User: What is the target, and where does the binder sit?

Reply: It is a putative acetyltransferase from Actinomycetes, possibly one domain of the full protein. The site spans two helices and their neighboring loops. Every complex discussed here is a model, and every binding outcome is a prediction rather than a measurement.

User: The target sequence is MDKLRIRLATTDDLPALLELYRQLARFPPGSLPTDMTTAGPVLARILGDPARRLTVAETGGQVVGTADLMIVPNLTHDGRPWAIVENVVVDHGSRRLGVGQELMTDVVRAARSAGCYKIQLLSRNDRSEAHLFYKTVGFDPSAAGFRMYLD

The starting design, a 92-residue minibinder, is GDEEFINKFYGVMLQDLDVVPFSDDPKEHKEVLEIVVAEMGMTAEELKARLDELAAAYNSGLKKSPELKKKVELVSEFLDIAMKAAEEVDNN

Predicted structure:
Amino acid sequence: MDKLRIRLATTDDLPALLELYRQLARFPPGSLPTDMTTAGPVLARILGDPARRLTVAETGGQVVGTADLMIVPNLTHDGRPWAIVENVVVDHGSRRLGVGQELMTDVVRAARSAGCYKIQLLSRNDRSEAHLFYKTVGFDPSAAGFRMYLD
Amino acid sequence: GDEEFINKFYGVMLQDLDVVPFSDDPKEHKEVLEIVVAEMGMTAEELKARLDELAAAYNSGLKKSPELKKKVELVSEFLDIAMKAAEEVDNN
Repeated sequence: MDKLRIRLATTDDLPALLELYRQLARFPPGSLPTDMTTAGPVLARILGDPARRLTVAETGGQVVGTADLMIVPNLTHDGRPWAIVENVVVDHGSRRLGVGQELMTDVVRAARSAGCYKIQLLSRNDRSEAHLFYKTVGFDPSAAGFRMYLD
Repeated sequence: GDEEFINKFYGVMLQDLDVVPFSDDPKEHKEVLEIVVAEMGMTAEELKARLDELAAAYNSGLKKSPELKKKVELVSEFLDIAMKAAEEVDNN
């Protein structure tokens, strides 16, 4: 098995990222969650944002997973930032390879290195395996999450 | 022993957990149960019974490792999810 590597995303990763995000949102095969002409400039803004750490998991030259970490400046807790992770997805064909664990190990390490006092995420109530996975990483479901979708 | 069983099951669980996409196809979830059964060398019912005994031992204080208690809780939740998915496939 080729070595699994976690690295920062680049602009060349856009098609792979969109395919992974399609799986996250469960869009039909062959469709994309965002049109390519819209997505390119958005990715460029993400990659240029010092508060963002968009990573991919790669093996054998193929991108097989991704995570998106945001580090947020904060005036409480002695000025220590907090972090949010979003859009964690592992390619369906790459299950049982430890991809999710390696992505989250990198995310937690990066948040600690930035001095964050906490890292948090939201997961849909109906995602039992995802909830279990996050518990094994060390996340605690000790607070209620509230979400409002905006038009 | 018990520690070896718990740690082996926990390792099998970690190999099968992916964050997303979670398939909504019950057949894939049934495959997870089949993999667990094969890797552990025990039926789902045997695994469940042994985990229930271990959970009782930790809850009563006969066994006192917070780390292993947590692992028993997590692998028990995992097995319950997989068994429920397999029942849905069998019942259609």

How do they meet?

Reply: Binder helices 1 and 4 make most of the contacts. L17, L74, E77 and F78 gather around target L132, while D16 and D24 form salt bridges with target R96 and R26.

User: Binder F22 grazes target R127, and L74 rests on target L132 and K135. What happens to binding in the F22M+L74F mutant?

Reply: It likely goes down. No reliable pose emerges, so there are no new contacts to read. Losing one ring or accommodating another could be responsible.

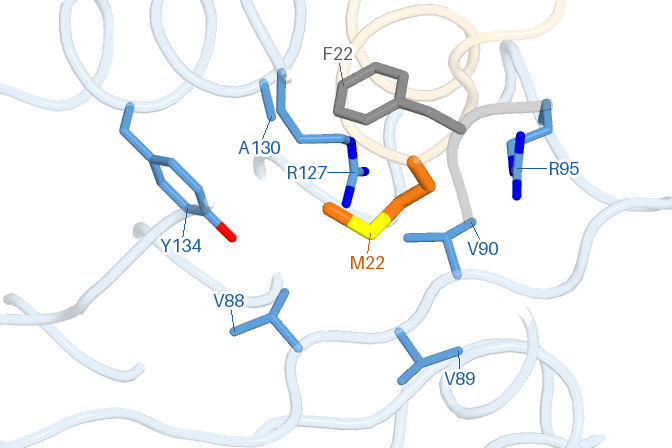
F22M near target R95, R127 and A130, with the old side chain gray, the new one orange and target residues blue. These views use one predicted model apiece and draw its polar contacts as dashes; the text counts only contacts that most of the models share.

User: Back on the starting design, Y10 brushes target T136 and F22 brushes R127. Does Y10R+F22K improve recognition?

Reply: No, predicted recognition worsens, and the binder's placement is uncertain. Both substitutions add positive charge, which may suit this arginine-rich site poorly.

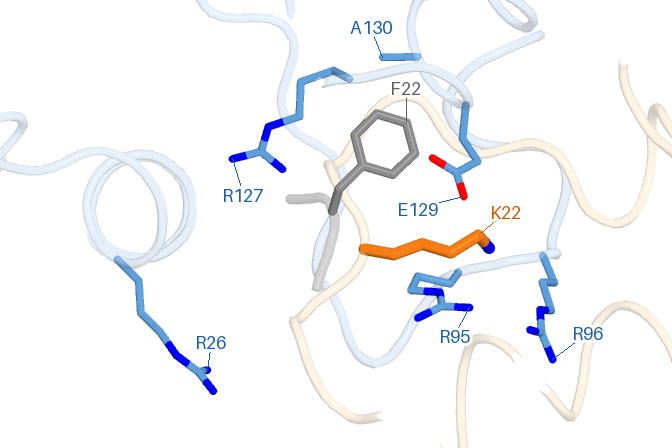
F22K with target R26, R95, R96 and R127.

User: Binder S23 just reaches target H92, while E77 lies against L132 and forms a salt bridge with K135. Would S23H+E77Q bind more strongly or weakly?

Reply: Neither; it is predicted to be comparable, so the starting design stays. H23 finds no lasting partner, and Q77 hydrogen-bonds to K135. Binder V20 gains contact with target R95, and I35 leaves R96. The salt bridge appears replaceable.

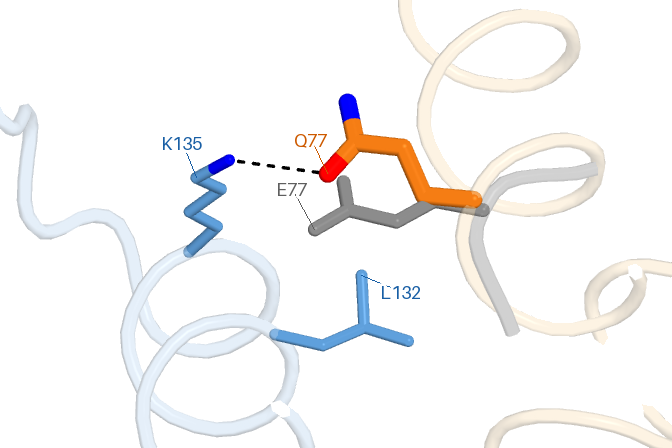
E77Q with target L132 and K135.

User: F22A+E77K alters that same salt bridge and removes the ring near target R127. What happens to binding?

Reply: It likely falls, with no dependable pose. Binder K77 could repel target K135. However, every mutant replacing F22 has fared worse, so the ring may matter more than its light contact suggests, though it never changes alone.

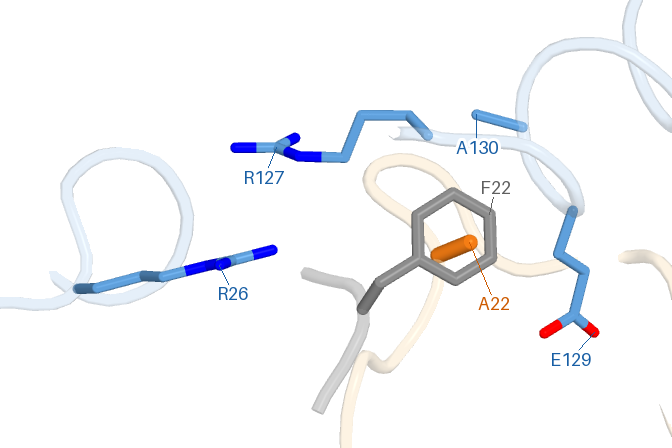
F22A with target R26, R127, E129 and A130.

User: Neither P21 nor K70 of the binder holds a steady target contact. Does P21M+K70R improve recognition?

Reply: Yes, predicted recognition improves greatly, making this the best design so far. M21 lies against target A130, F133 and Y134 and makes a backbone hydrogen bond to R127, while R70 only skims K135. Binder F22 now meets target R95 and F133, although the L14 contact with T136 and the I35 contact with R96 fade. Methionine plausibly fills a hydrophobic patch and frees the backbone from proline's constraints, but the substitutions are not tested separately.

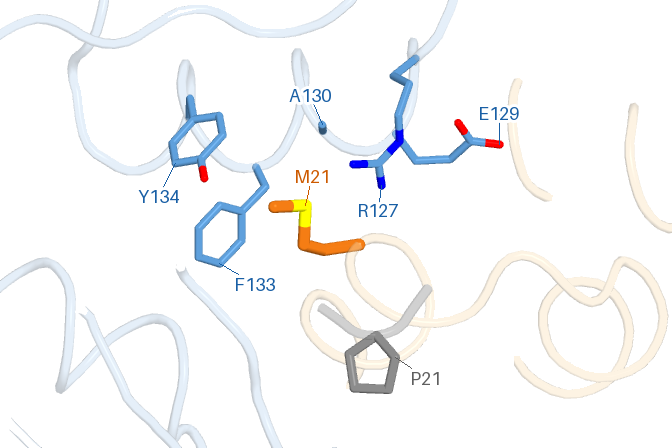
P21M with target R127, A130, F133 and Y134, the old binder overlaid on the new pose.

User: In that design, D18 sits against target R95 and hydrogen-bonds to the backbone of V99 and G100, while H29 grazes E129. Is D18I+H29Y stronger or weaker?

Reply: Much weaker in the prediction, with no trustworthy pose. Target V99 and G100 begin a helix, where exposed backbone NH groups welcome aspartate's oxygens. Isoleucine has none to offer, a likely cost, though Y29 may contribute.

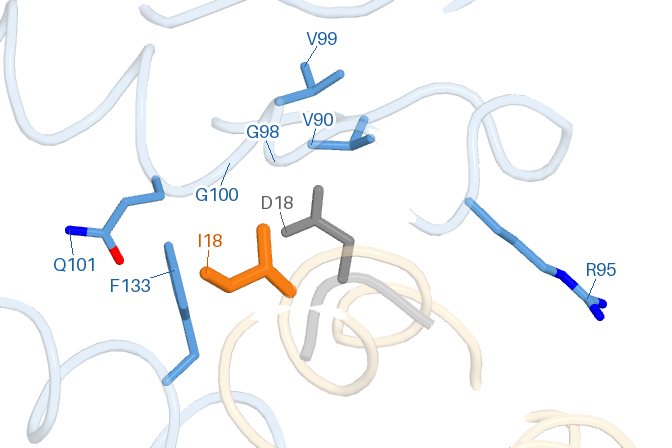
D18I with target R95, V99 and G100.

User: Binder D16 forms a salt bridge with target R96, and E67 has no regular partner. What happens to binding with D16Y+E67V?

Reply: It likely goes up, and this becomes the best design so far. Y16 rests on R96, V67 stays clear of the target, and binder L14 settles against target Q101. An aromatic ring can lie favorably along arginine, which may explain the gain, but an indirect effect of V67 is possible.

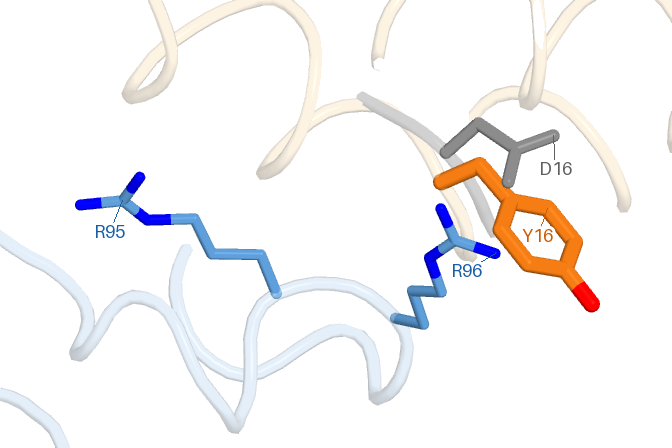
D16Y with target R95 and R96.

User: Binder L17 nestles among target L132, F133 and T136, and I35 lightly touches R96. Does L17F+I35E improve recognition?

Reply: No, predicted recognition worsens sharply. F17 keeps the same neighbors and E35 gains a salt bridge with R96. Some peripheral contacts appear, but binder F22 loses target F133 and L14 loses Q101. The larger ring may disturb the fit, or glutamate may unsettle the binder's own packing.

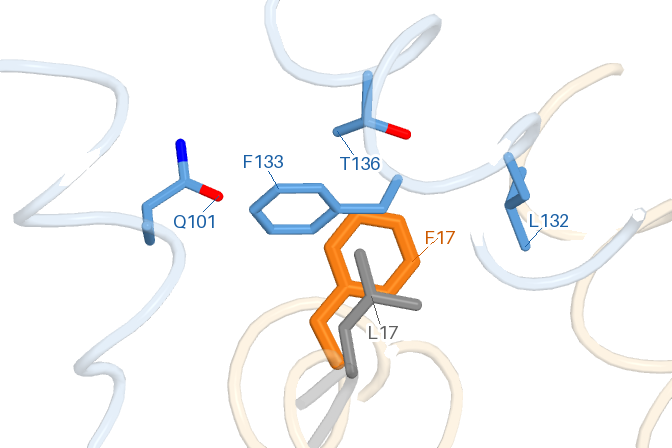
L17F with target L132, F133 and T136.

User: Binder L14 leans on target Q101, and S23 brushes R95. Would L14I+S23A be stronger or weaker?

Reply: Weaker, by prediction. Both new residues keep those contacts, and binder D18 adds one with target G98, so the contacts do not explain the decline.

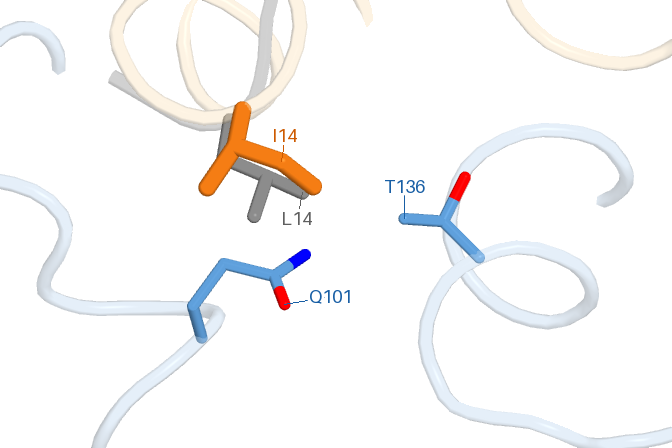
L14I with target Q101 and T136.

User: Binder L62 has no stable target contact, and E77 still touches L132 and pairs with K135. What happens to binding with L62E+E77M?

Reply: It likely rises, and this is now the best design so far. E62 stays off the target, while M77 spreads across H131, L132 and K135. Binder L17 reaches target Q101 and D18 reaches G98. L14 trades packing on Q101 for a backbone hydrogen bond, and Y16 leaves R96. Since the glutamine mutant was comparable to its parent, this spot may reward nonpolar coverage over charge pairing, though E62 could also help.

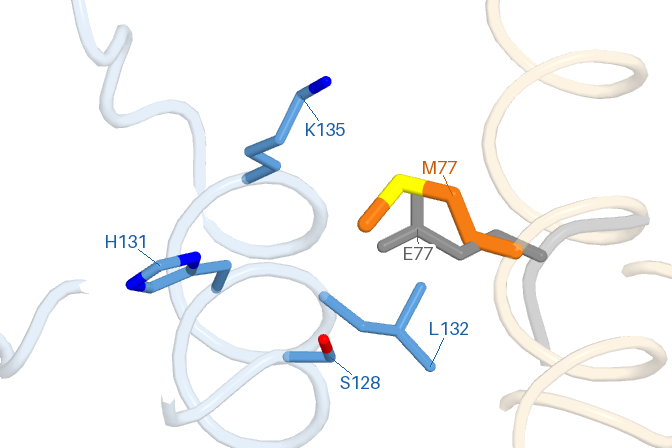
E77M with target H131, L132 and K135.

User: Binder L17 now touches target Q101, L132, F133 and T136. D18 touches R95 and G98 and bonds to the V99 and G100 backbone. Does L17I+D18N improve recognition?

Reply: No, predicted recognition is far worse. I17 loses Q101. N18 loses G98 but keeps the backbone bonds and adds one to Q101, and Y16 returns to R96. With so much preserved, the likely costs are aspartate's charge at the helix start, leucine's particular shape, or both.

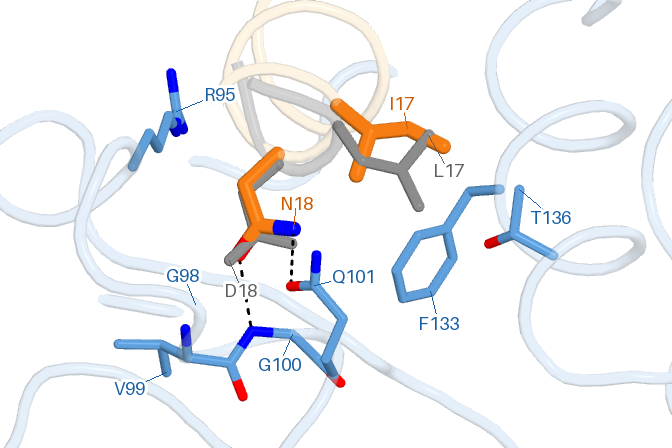
L17I and D18N with target R95, V99, G100, Q101 and F133.

User: Binder L14 has a backbone hydrogen bond with target Q101, and L74 covers L132, K135 and T136. Is L14Q+L74M stronger or weaker?

Reply: It is expected to be weaker. Q14 and M74 retain those contacts, and binder D24 gains one with target F27, leaving no clear explanation.

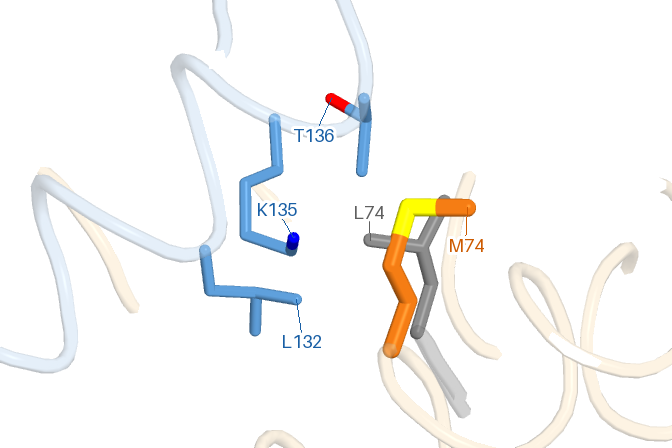
L74M with target L132, K135 and T136.

User: Binder V19 lies against target R95 and R96, its backbone bonded to that of R95, and E31 forms a salt bridge with R96. What happens to binding with V19E+E31K?

Reply: It likely drops. E19 keeps the backbone bond but loses the packing, and K31 no longer holds on to the target, although Y16 regains R96. Giving up both nonpolar contact and a salt bridge probably accounts for it.

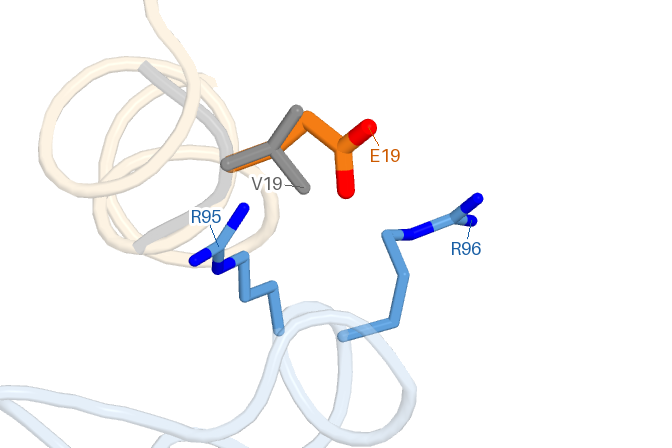
V19E with target R95 and R96.

User: L17V+D18P changes the leucine beside target F133 and the aspartate bonded to V99 and G100. Does it improve recognition?

Reply: No, predicted recognition deteriorates badly, and no convincing pose remains. Valine has less reach than leucine, while proline lacks hydrogen-bonding side-chain atoms and can distort a helix. Either could be responsible.

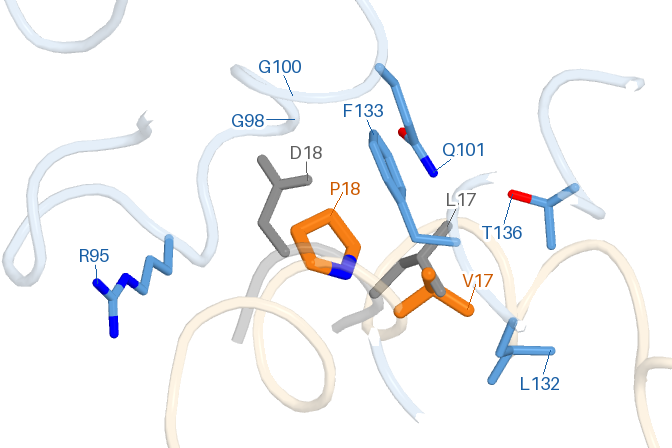
L17V and D18P with target R95, G100, L132 and F133.

User: Binder L14 still bonds to target Q101, and I35 grazes R96. Would L14M+I35L be stronger or weaker?

Reply: Neither; predicted binding is about the same, so it is not carried forward. M14 rests on Q101 and T136, and L35 still only skims R96. Binder L17, D18 and F22 lose contact with target Q101, G98 and G100 respectively, so gains and losses may cancel.

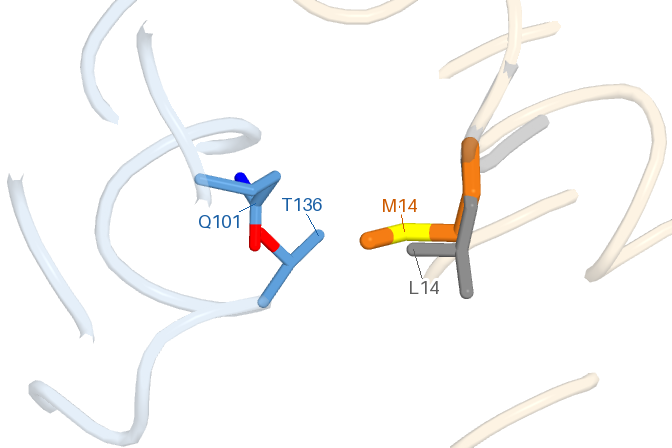
L14M with target Q101 and T136.

User: Which design is best overall?

Reply: The one carrying D16Y+P21M+L62E+E67V+K70R+E77M. It has a confidently modeled interface and is predicted to bind far better than the start.

Its sequence is GDEEFINKFYGVMLQYLDVVMFSDDPKEHKEVLEIVVAEMGMTAEELKARLDELAAAYNSGEKKSPVLKRKVELVSMFLDIAMKAAEEVDNN

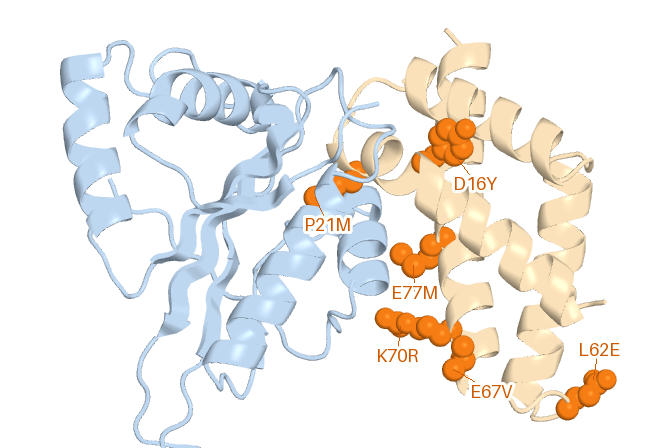
The final complex, with the target pale blue, the binder pale orange and side chains that differ from the start as orange spheres.

User: What does this target want from a binder?

Reply: The predictions favor hydrophobic coverage of the target helix running from S128 to T136. That means leucine at binder position 17, methionine at 21 against A130, F133 and Y134, and L74, M77, F78 and I81 around L132. Binder F22 sits among target V88, V89, V90, R95 and F133. The predictions also favor aspartate at 18 for the V99 and G100 backbone, valine at 19 against R95 and R96, and glutamate at 31 to pair with R96.

Because substitutions come in pairs, individual effects remain inferences. Still, the predictions argue against replacing F22, putting positive charge near target R96 or K135, and above all altering L17 or D18, since every mutant that changes either fares far worse.